The surface this binder covers is a helical patch on precorrin-2 dehydrogenase from Bacillales, where leucine, methionine and phenylalanine lie among polar and acidic side chains. The binder is a helical miniprotein of 64 residues.

Target sequence: MTNYFPIHLNIEFKTVVIVGGGHVATQKVASLLPAKANIVVVSPTLHDTLVPLVKSGEITWRAKEFEPRDLDDATLIIAATNDTNVNDAVQEAAQHWQLLNRADVQGESDFITPATVRRGPLVLTVSTSGASPALARKIKQDLAEQFDAIYEDYVCFLQQARLMVAANFEKGEQRRAALQALLEPNLLEWTRNGEIDRREAFLQQLLTGETR

Starting binder: SAEEALMELLRLVMRSGSQAALAVFLAGYKEYKKRSGSMSDEEKREFVERVIREVLEKIREARQ

The predicted pose of the binder on its target:
């Protein structure tokens, strides 16, 4: 059993090379698009769902068979073909500083792409390390219901509010107390109920020191 | 007052969703907090008017 170290990796503008253009490749592209990676797909053919992304410039397609030099600029490499020989060649070509994912052989990956719930800056991930993909999907579904779509607005508000607190208070006890006050449970409830004026009033009271 | 105008501008900035507008507002707000004790009422008004103008320009740019 592989004991993966959980990290959130900043791959914005880093190159991710996906070898393969079928169903598995489409799933990997979908998971990578939010991270704003430079996505390159190497495959003789391309699944129809990927064609619009090539046309829009969101991904790059190299319409060819895999060659080792296709990996030259890659930070992450995904072997996503249904041909084990091609996936073996990709693994063999990868350098020690490049991280490889391949799903076709258990225990041969440097990283996995876990089940993910994303609500703006809030990112939740679920992995059972392959013990039960069905359980991972169920837990991800439960988390998505608990941390519903309103969390995007809520967490974006908290992000902005934290910046205002930092601009308003010098580093010290007052700033720490103000940051703690942003944990007020009603901020979420006011967001959910559309009571934005109350949310704004709370922040303004916090910044001015007035109690209401 | 100058402070009330800044809080109203903050409401507009946060509702706009513009990160560029927020950055300009924060820079202006931090400078105001630092200097306000040494400014006359007219200096405060002029300062806030400039911040408002700069922030609104950023909101306008973001909507393009």
């Amino acid at each position: 059993m592989t004991n993966y170290f959980p990290i959130h990796l900043n791959i914005e503008f880093k190159t991710v090379v996906i070898v393969g253009g079928g169903h598995v490749a489409t799933q990997k592209v979908a998971s990578l698009l939010p991270a704003k990676a430079n996505i390159v797909v190497v495959s003789p053919t391309l699944h129809d769902t990927l064609v619009p992304l090539v046309k829009s410039g969101e991904i790059t397609w190299r319409a060819k068979e895999f060659e080792p030099r296709d990996l030259d600029d890659a930070t992450l490499i995904i072997a996503a073909t249904n041909d084990t020989n091609v996936n073996d060649a990709v693994q063999e070509a990868a350098q020690h500083w490049q991280l490889l994912n391949r799903a076709d052989v258990q225990g041969e990956s440097d990283f996995i792409t876990p089940a993910t719930v994303r609500r703006g800056p809030l990112v939740l991930t679920v992995s059972t390390s392959g013990a039960s993909p069905a359980l991972a999907r169920k837990i991800k579904q439960d988390l998505a219901e608990q941390f519903d779509a309103i969390y995007e607005d809520y967490v974006c508000f908290l992000q902005q509010a934290r910046l205002m607190v930092a601009a308003n208070f010098e580093k010290g006890e007052q700033r720490r107390a103000a940051l703690q006050a942003l944990l007020e449970p009603n901020l979420l409830e006011w967001t959910r109920n559309g009571e934005i004026d109350r949310r704004e009033a709370f922040l303004q009271q916090l910044l001015t020191g007035e109690t209401r | 007052s100058a402070e009330e105008a800044l809080m109203e501008l903050l409401r507009l900035v946060m509702r706009s969703g513009s990160q560029a507008a927020l950055a300009v507002f924060l820079a202006g707000y931090k400078e105001y907090k630092k200097r306000s004790g040494s400014m006359s009422d007219e200096e405060k008004r002029e300062f806030v008017e400039r911040v408002i103008r700069e922030v609104l320009e950023k909101i306008r740019e973001a909507r393009q």

Every structure and binding outcome here is computed, with no affinity experiment behind it. Each round makes substitutions in the template, meaning the best design so far. Residues numbered up to 64 belong to the binder, and those with three digits to the target.

Q: Would L10→M/R11→N/Y29→S be considered an affinity-maturing change?

A: No, it erodes predicted affinity. Helix 1 trades a leucine for flexible methionine and loses a positive charge, while helix 2 loses an aromatic ring. Neither this variant nor the starting design settles into a reliable position on the target, so contacts cannot explain the difference.

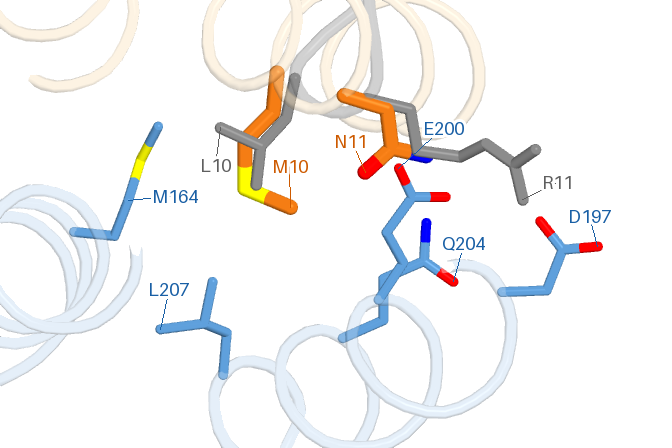
L10→M and R11→N near target M164, D197 and E200, with old side chains gray, new ones orange and target residues blue. Each close-up shows one of several predicted models, with close polar atoms joined by dashes; the text follows the consensus of the predictions, so the two can differ.

Q: Would dropping K30→W from the panel mean missing a better binder?

A: No, modelled binding declines. A bulky indole replaces a flexible, charged lysine on helix 2. Neither version docks convincingly, which leaves the reason open.

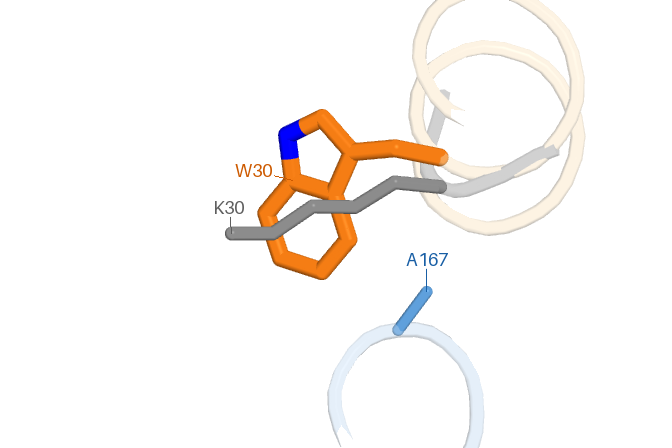
K30→W beside target A167.

Q: True or false: with R11→Y/L26→F/Y29→L, the binder holds the target differently well from the template.

A: True, it is predicted to bind less well. Rings arrive at positions 11 and 26 and one leaves position 29, but there is still no dependable interface to interpret. The starting design remains the template.

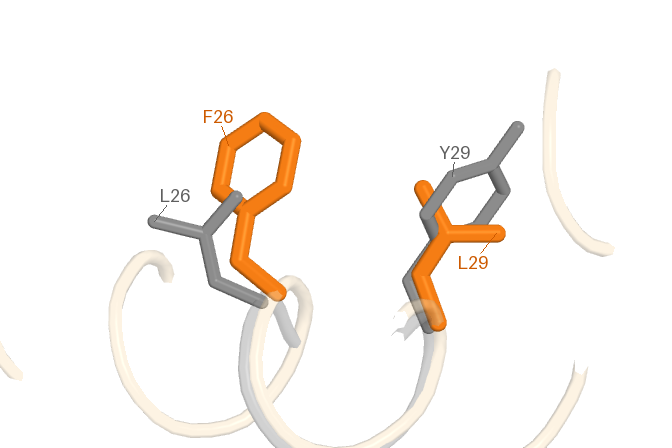
L26→F and Y29→L, with the old binder laid onto the new pose and no target residue near enough to draw.

Q: Is the M14→L/Q19→N/L22→F variant predicted to be the better binder?

A: Yes, predicted far better, and it becomes the template. The binder now has a well-defined place on the target. On helix 2, F22 rests against Q160, L163 and M164, while N19 only grazes Q160. On helix 1, L14 also leans on Q160.

Phenylalanine offers a broader nonpolar face than leucine, which plausibly suits the greasy L163 and M164 side chains. This round alone cannot divide the credit among the three substitutions.

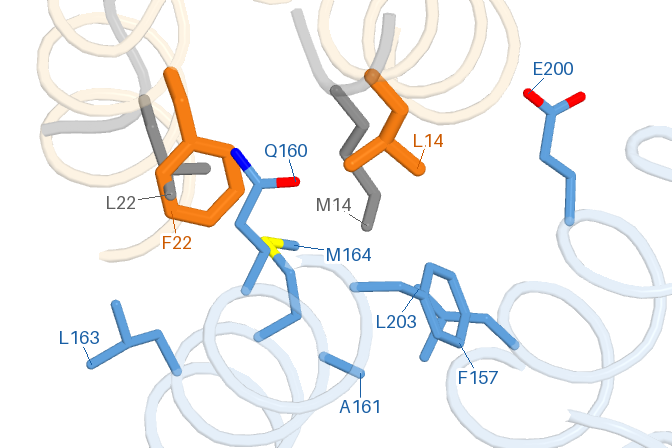
M14→L and L22→F among target residues including Q160, L163 and M164.

Q: Does L14→M/N19→Q/E57→Q make the binder stick better to the target?

A: Yes, it improves computed binding, and all three substitutions carry forward. Where L14 meets only Q160, the longer M14 also reaches F157 and L203, a hydrophobic pair well suited to a pliable methionine. Q19 gives up the faint contact of N19, and position 57, on helix 3, has no lasting contact before or after.

The reach of M14 is the likeliest explanation, though it is not isolated. Positions 14 and 19 are also back to their starting residues, which points to F22 as the source of the previous gain.

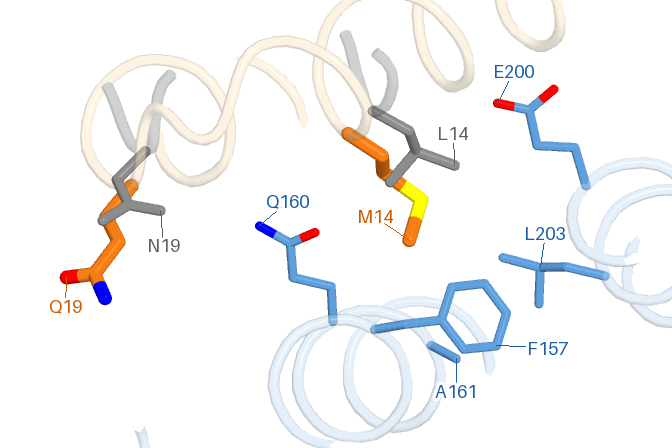
L14→M and N19→Q, with target F157, Q160 and L203.

Q: Verdict on L10→V/R11→E/F25→N?

A: Strongly detrimental in the prediction, with no reliable docking left. In the template, L10 and F25 both press on M164, while R11 forms salt bridges with D197 and E200 and lies against Q204. Valine shortens one hydrophobic contact, asparagine makes the other polar, and glutamate puts a negative charge beside two acids. Any of these could contribute.

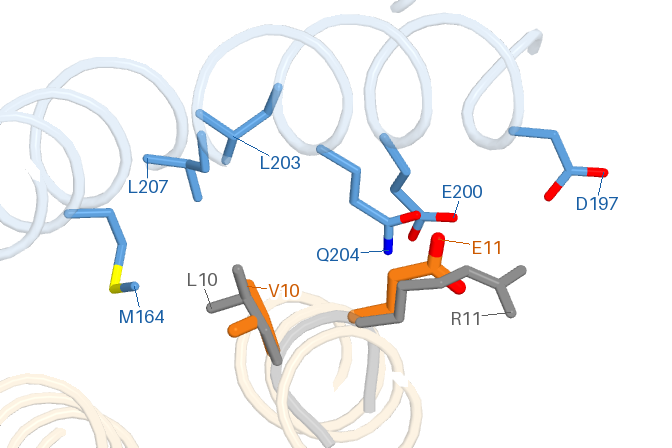
R11→E and L10→V laid onto the earlier pose, near target M164, D197 and E200.

Q: Would R15→M count as affinity maturation?

A: No, expected affinity falls. R15, on helix 1, pairs its charge with D197 and E200, whereas methionine merely brushes those two and I196. Since this is the only substitution, it suggests that a long side chain is not enough here, and that the acidic patch rewards a positive charge.

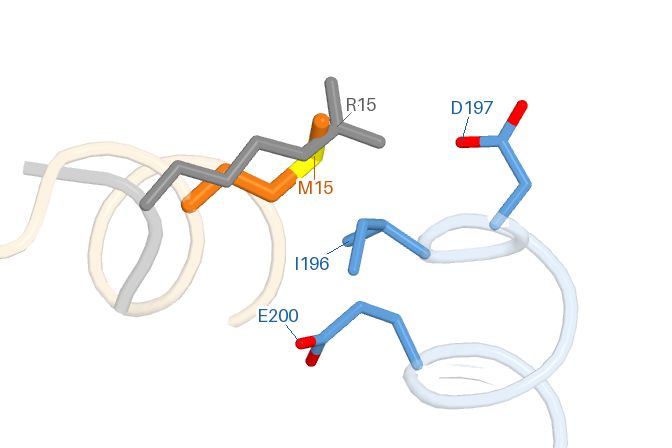
R15→M beside target I196, D197 and E200.

Q: If I leave E3→L off the panel, do I miss a better binder?

A: Yes, it is predicted to bind better, and it joins the template. E3, near the start of helix 1, makes no consistent contact, but L3 settles against T208. Threonine has a methyl group for leucine to lean on, so the gain may come from extending the packing at this edge of the interface.

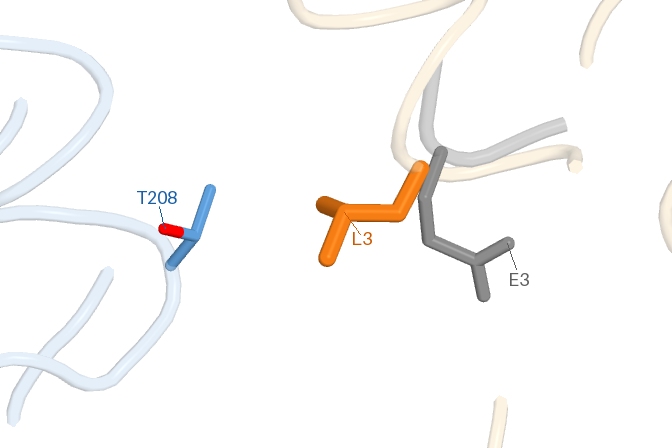
E3→L beside target T208.

Q: True or false: with F22→Y/F25→I/K33→M, the binder binds at least as well as the template.

A: False, modelled binding is far worse, and the binder's placement becomes uncertain. All three positions are on helix 2, where F22 covers Q160, L163 and M164, F25 meets M164, and K33 lies against N168. The variant adds a hydroxyl to the first ring, removes the second ring, and takes a charge away from a polar neighbor. Their separate costs are unknown.

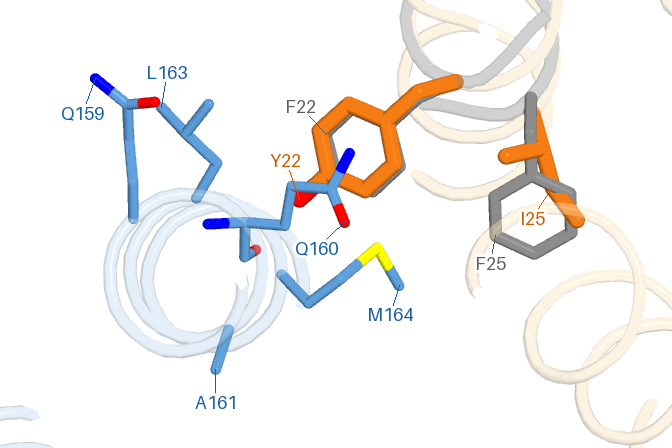
F22→Y and F25→I laid onto the earlier pose, with target Q160, L163 and M164.

Q: Is L10→P/F22→Y/L26→E predicted to be the better binder here?

A: No, predicted far worse, with no trustworthy pose. Proline replaces a leucine that touches M164 and, lacking a backbone NH, may disrupt helix 1. Glutamate brings a charge to where L26 meets the nonpolar L163. Tyrosine at 22 again comes with other substitutions, so its own effect stays unclear.

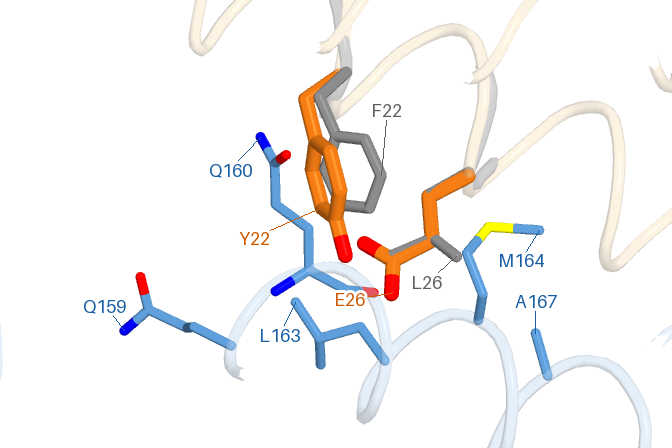
F22→Y and L26→E laid onto the earlier pose, near target L163, M164 and A167.

Q: In your view, does L3→R/L10→Y/R15→H help the binder stick?

A: No, it makes predicted binding much worse, although the binder still docks. R3 keeps the contact that L3 has with T208. Y10 retains M164 and adds L203 and a hydrogen bond to E200. H15 loses the arginine's salt bridge to E200 and only skims I196 and D197. Elsewhere, Y29 gains A167 while M14 loses L203.

The missing salt bridge echoes R15→M, and the tyrosine may crowd M14 aside. New contacts do not guarantee a better design.

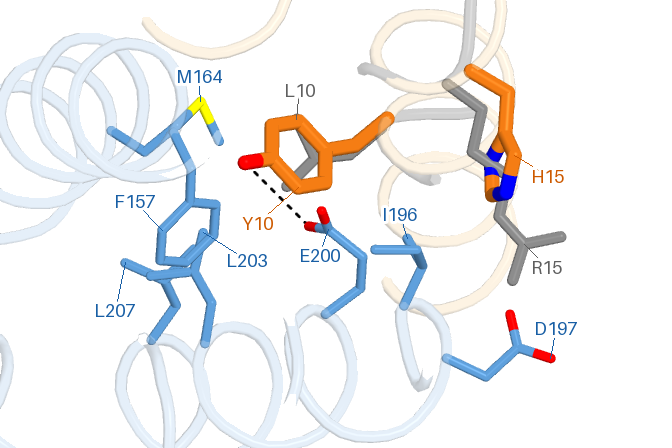
L10→Y and R15→H, with target M164, D197, E200 and L203.

Q: Verdict on L10→I/F22→R/F25→W?

A: Heavily detrimental to computed binding, and no clear binding position survives. All three template residues touch M164. Arginine brings a charge to that nonpolar spot, isoleucine branches closer to the backbone than leucine, and tryptophan needs more room than phenylalanine. Together they probably spoil the fit around the target's methionine.

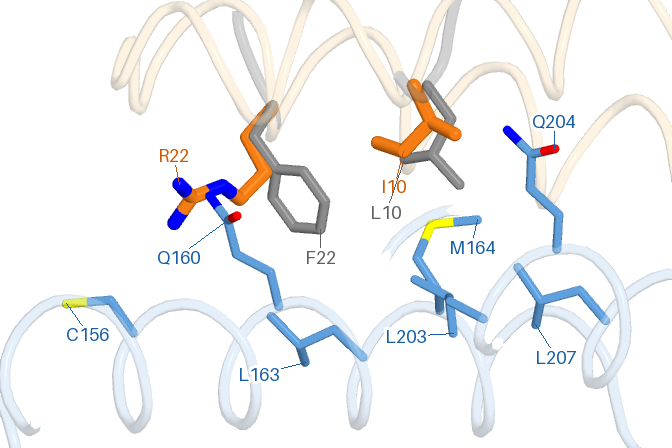
F22→R and L10→I laid onto the earlier pose, near target Q160, L163 and M164.

Q: Is M7→N/L10→F/F22→L an affinity-maturing change?

A: No, predicted affinity drops sharply and the docking becomes unreliable. M7, on helix 1, lies across Q204, L207 and T208, with a backbone hydrogen bond to Q204. Short, polar asparagine is unlikely to cover that stretch. The variant also enlarges L10 beside M164 and returns position 22 to its starting leucine, so there are several suspects.

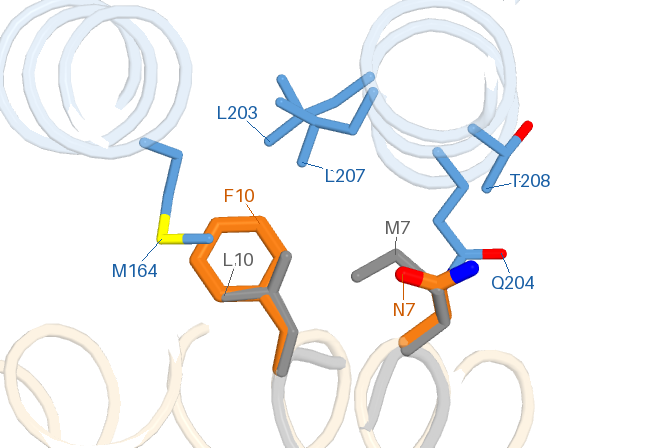
L10→F and M7→N laid onto the earlier pose, with target M164, Q204, L207 and T208.

Q: Would skipping F22→H mean passing over a better binder?

A: No, modelled binding declines steeply, and this one substitution is enough to unsettle the pose. Histidine keeps a flat ring, but a smaller and more polar one. The surface formed by Q160, L163 and M164 seems to need the size and hydrophobicity of phenylalanine, beyond aromatic character alone.

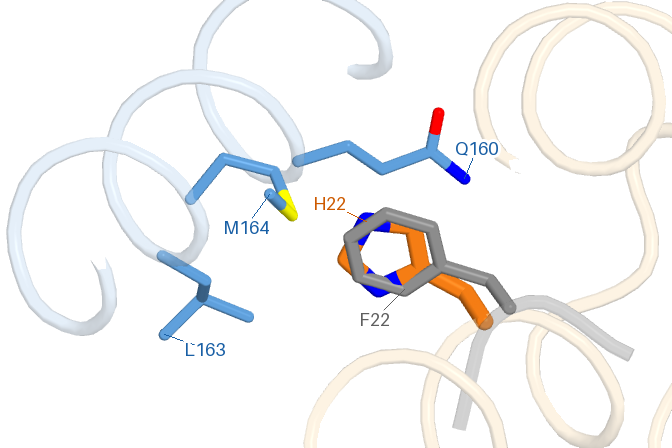
F22→H beside target Q160, L163 and M164.

Q: True or false: with L3→M/M14→F/A23→M, the binder binds at least as well as the template.

A: False, it is expected to bind less well. M3 still touches T208, F14 keeps the methionine's partners F157, Q160 and L203, and position 23 on helix 2 has no persistent contact either way. R15 does stop packing against E200, perhaps disturbed by the rigid ring next door, but the contacts explain little of this result.

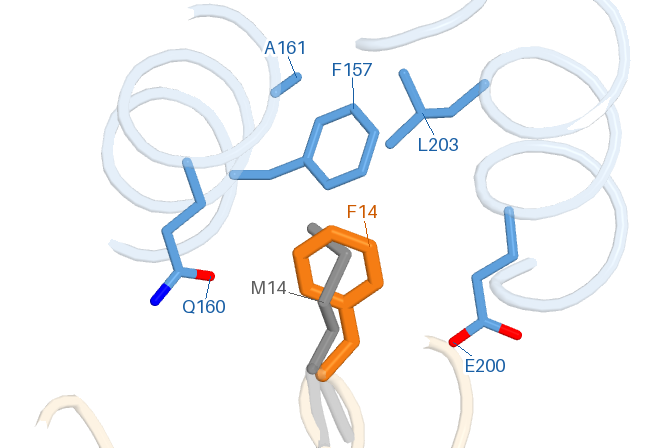
M14→F among target F157, Q160, E200 and L203.

Q: Is the L10→F/F25→M/K33→R variant predicted to bind better?

A: No, predicted far worse, without a dependable pose. The substitutions look mild, since positions 10 and 25, which meet M164 in the template, stay hydrophobic, and position 33, which meets N168, stays positive. Shape therefore seems to matter as well as chemical class, though no single substitution can be blamed.

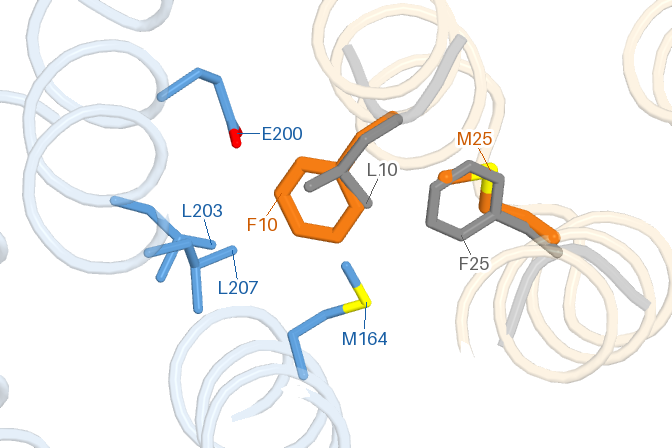
L10→F and F25→M, with target M164, L203 and L207.

The best design overall comes from round eight. It carries E3→L/L22→F/E57→Q relative to the start and is predicted to bind far better, with a confidently modelled interface.

Final binder: SALEALMELLRLVMRSGSQAAFAVFLAGYKEYKKRSGSMSDEEKREFVERVIREVLQKIREARQ

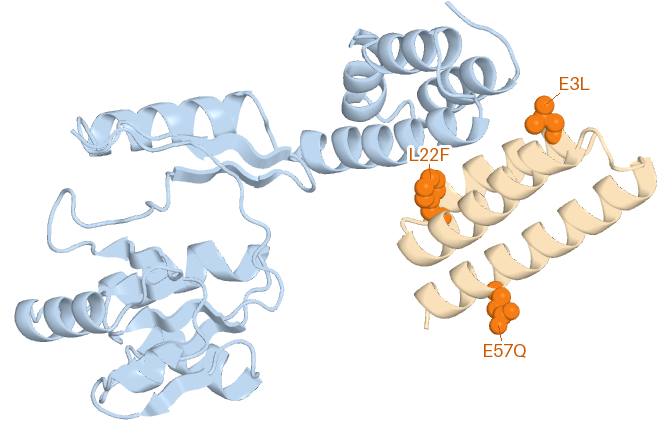
The whole final complex, with the target pale blue, the binder pale orange and side chains that differ from the start as orange spheres.

The predictions favor a closely fitted hydrophobic center over the target's L163 and M164. Phenylalanine at binder position 22 has the clearest support, surrounded by L10, F25 and L26, which are only varied in combination. Along helix 1, flexible M14 reaches F157 and L203, M7 spans Q204, L207 and T208, and leucine at position 3 adds packing on T208.

Around that center, the predictions favor arginines at 11 and 15 facing the acidic E200. On helix 2, Y29 touches M164 and hydrogen-bonds to N168, while K30 and K33 rest on A167 and N168 respectively. The changes to avoid, by the same predictions, are polar or charged residues in the hydrophobic center, loss of positive charge beside the target's acids, proline within helix 1, and reshaping several side chains around M164 at once.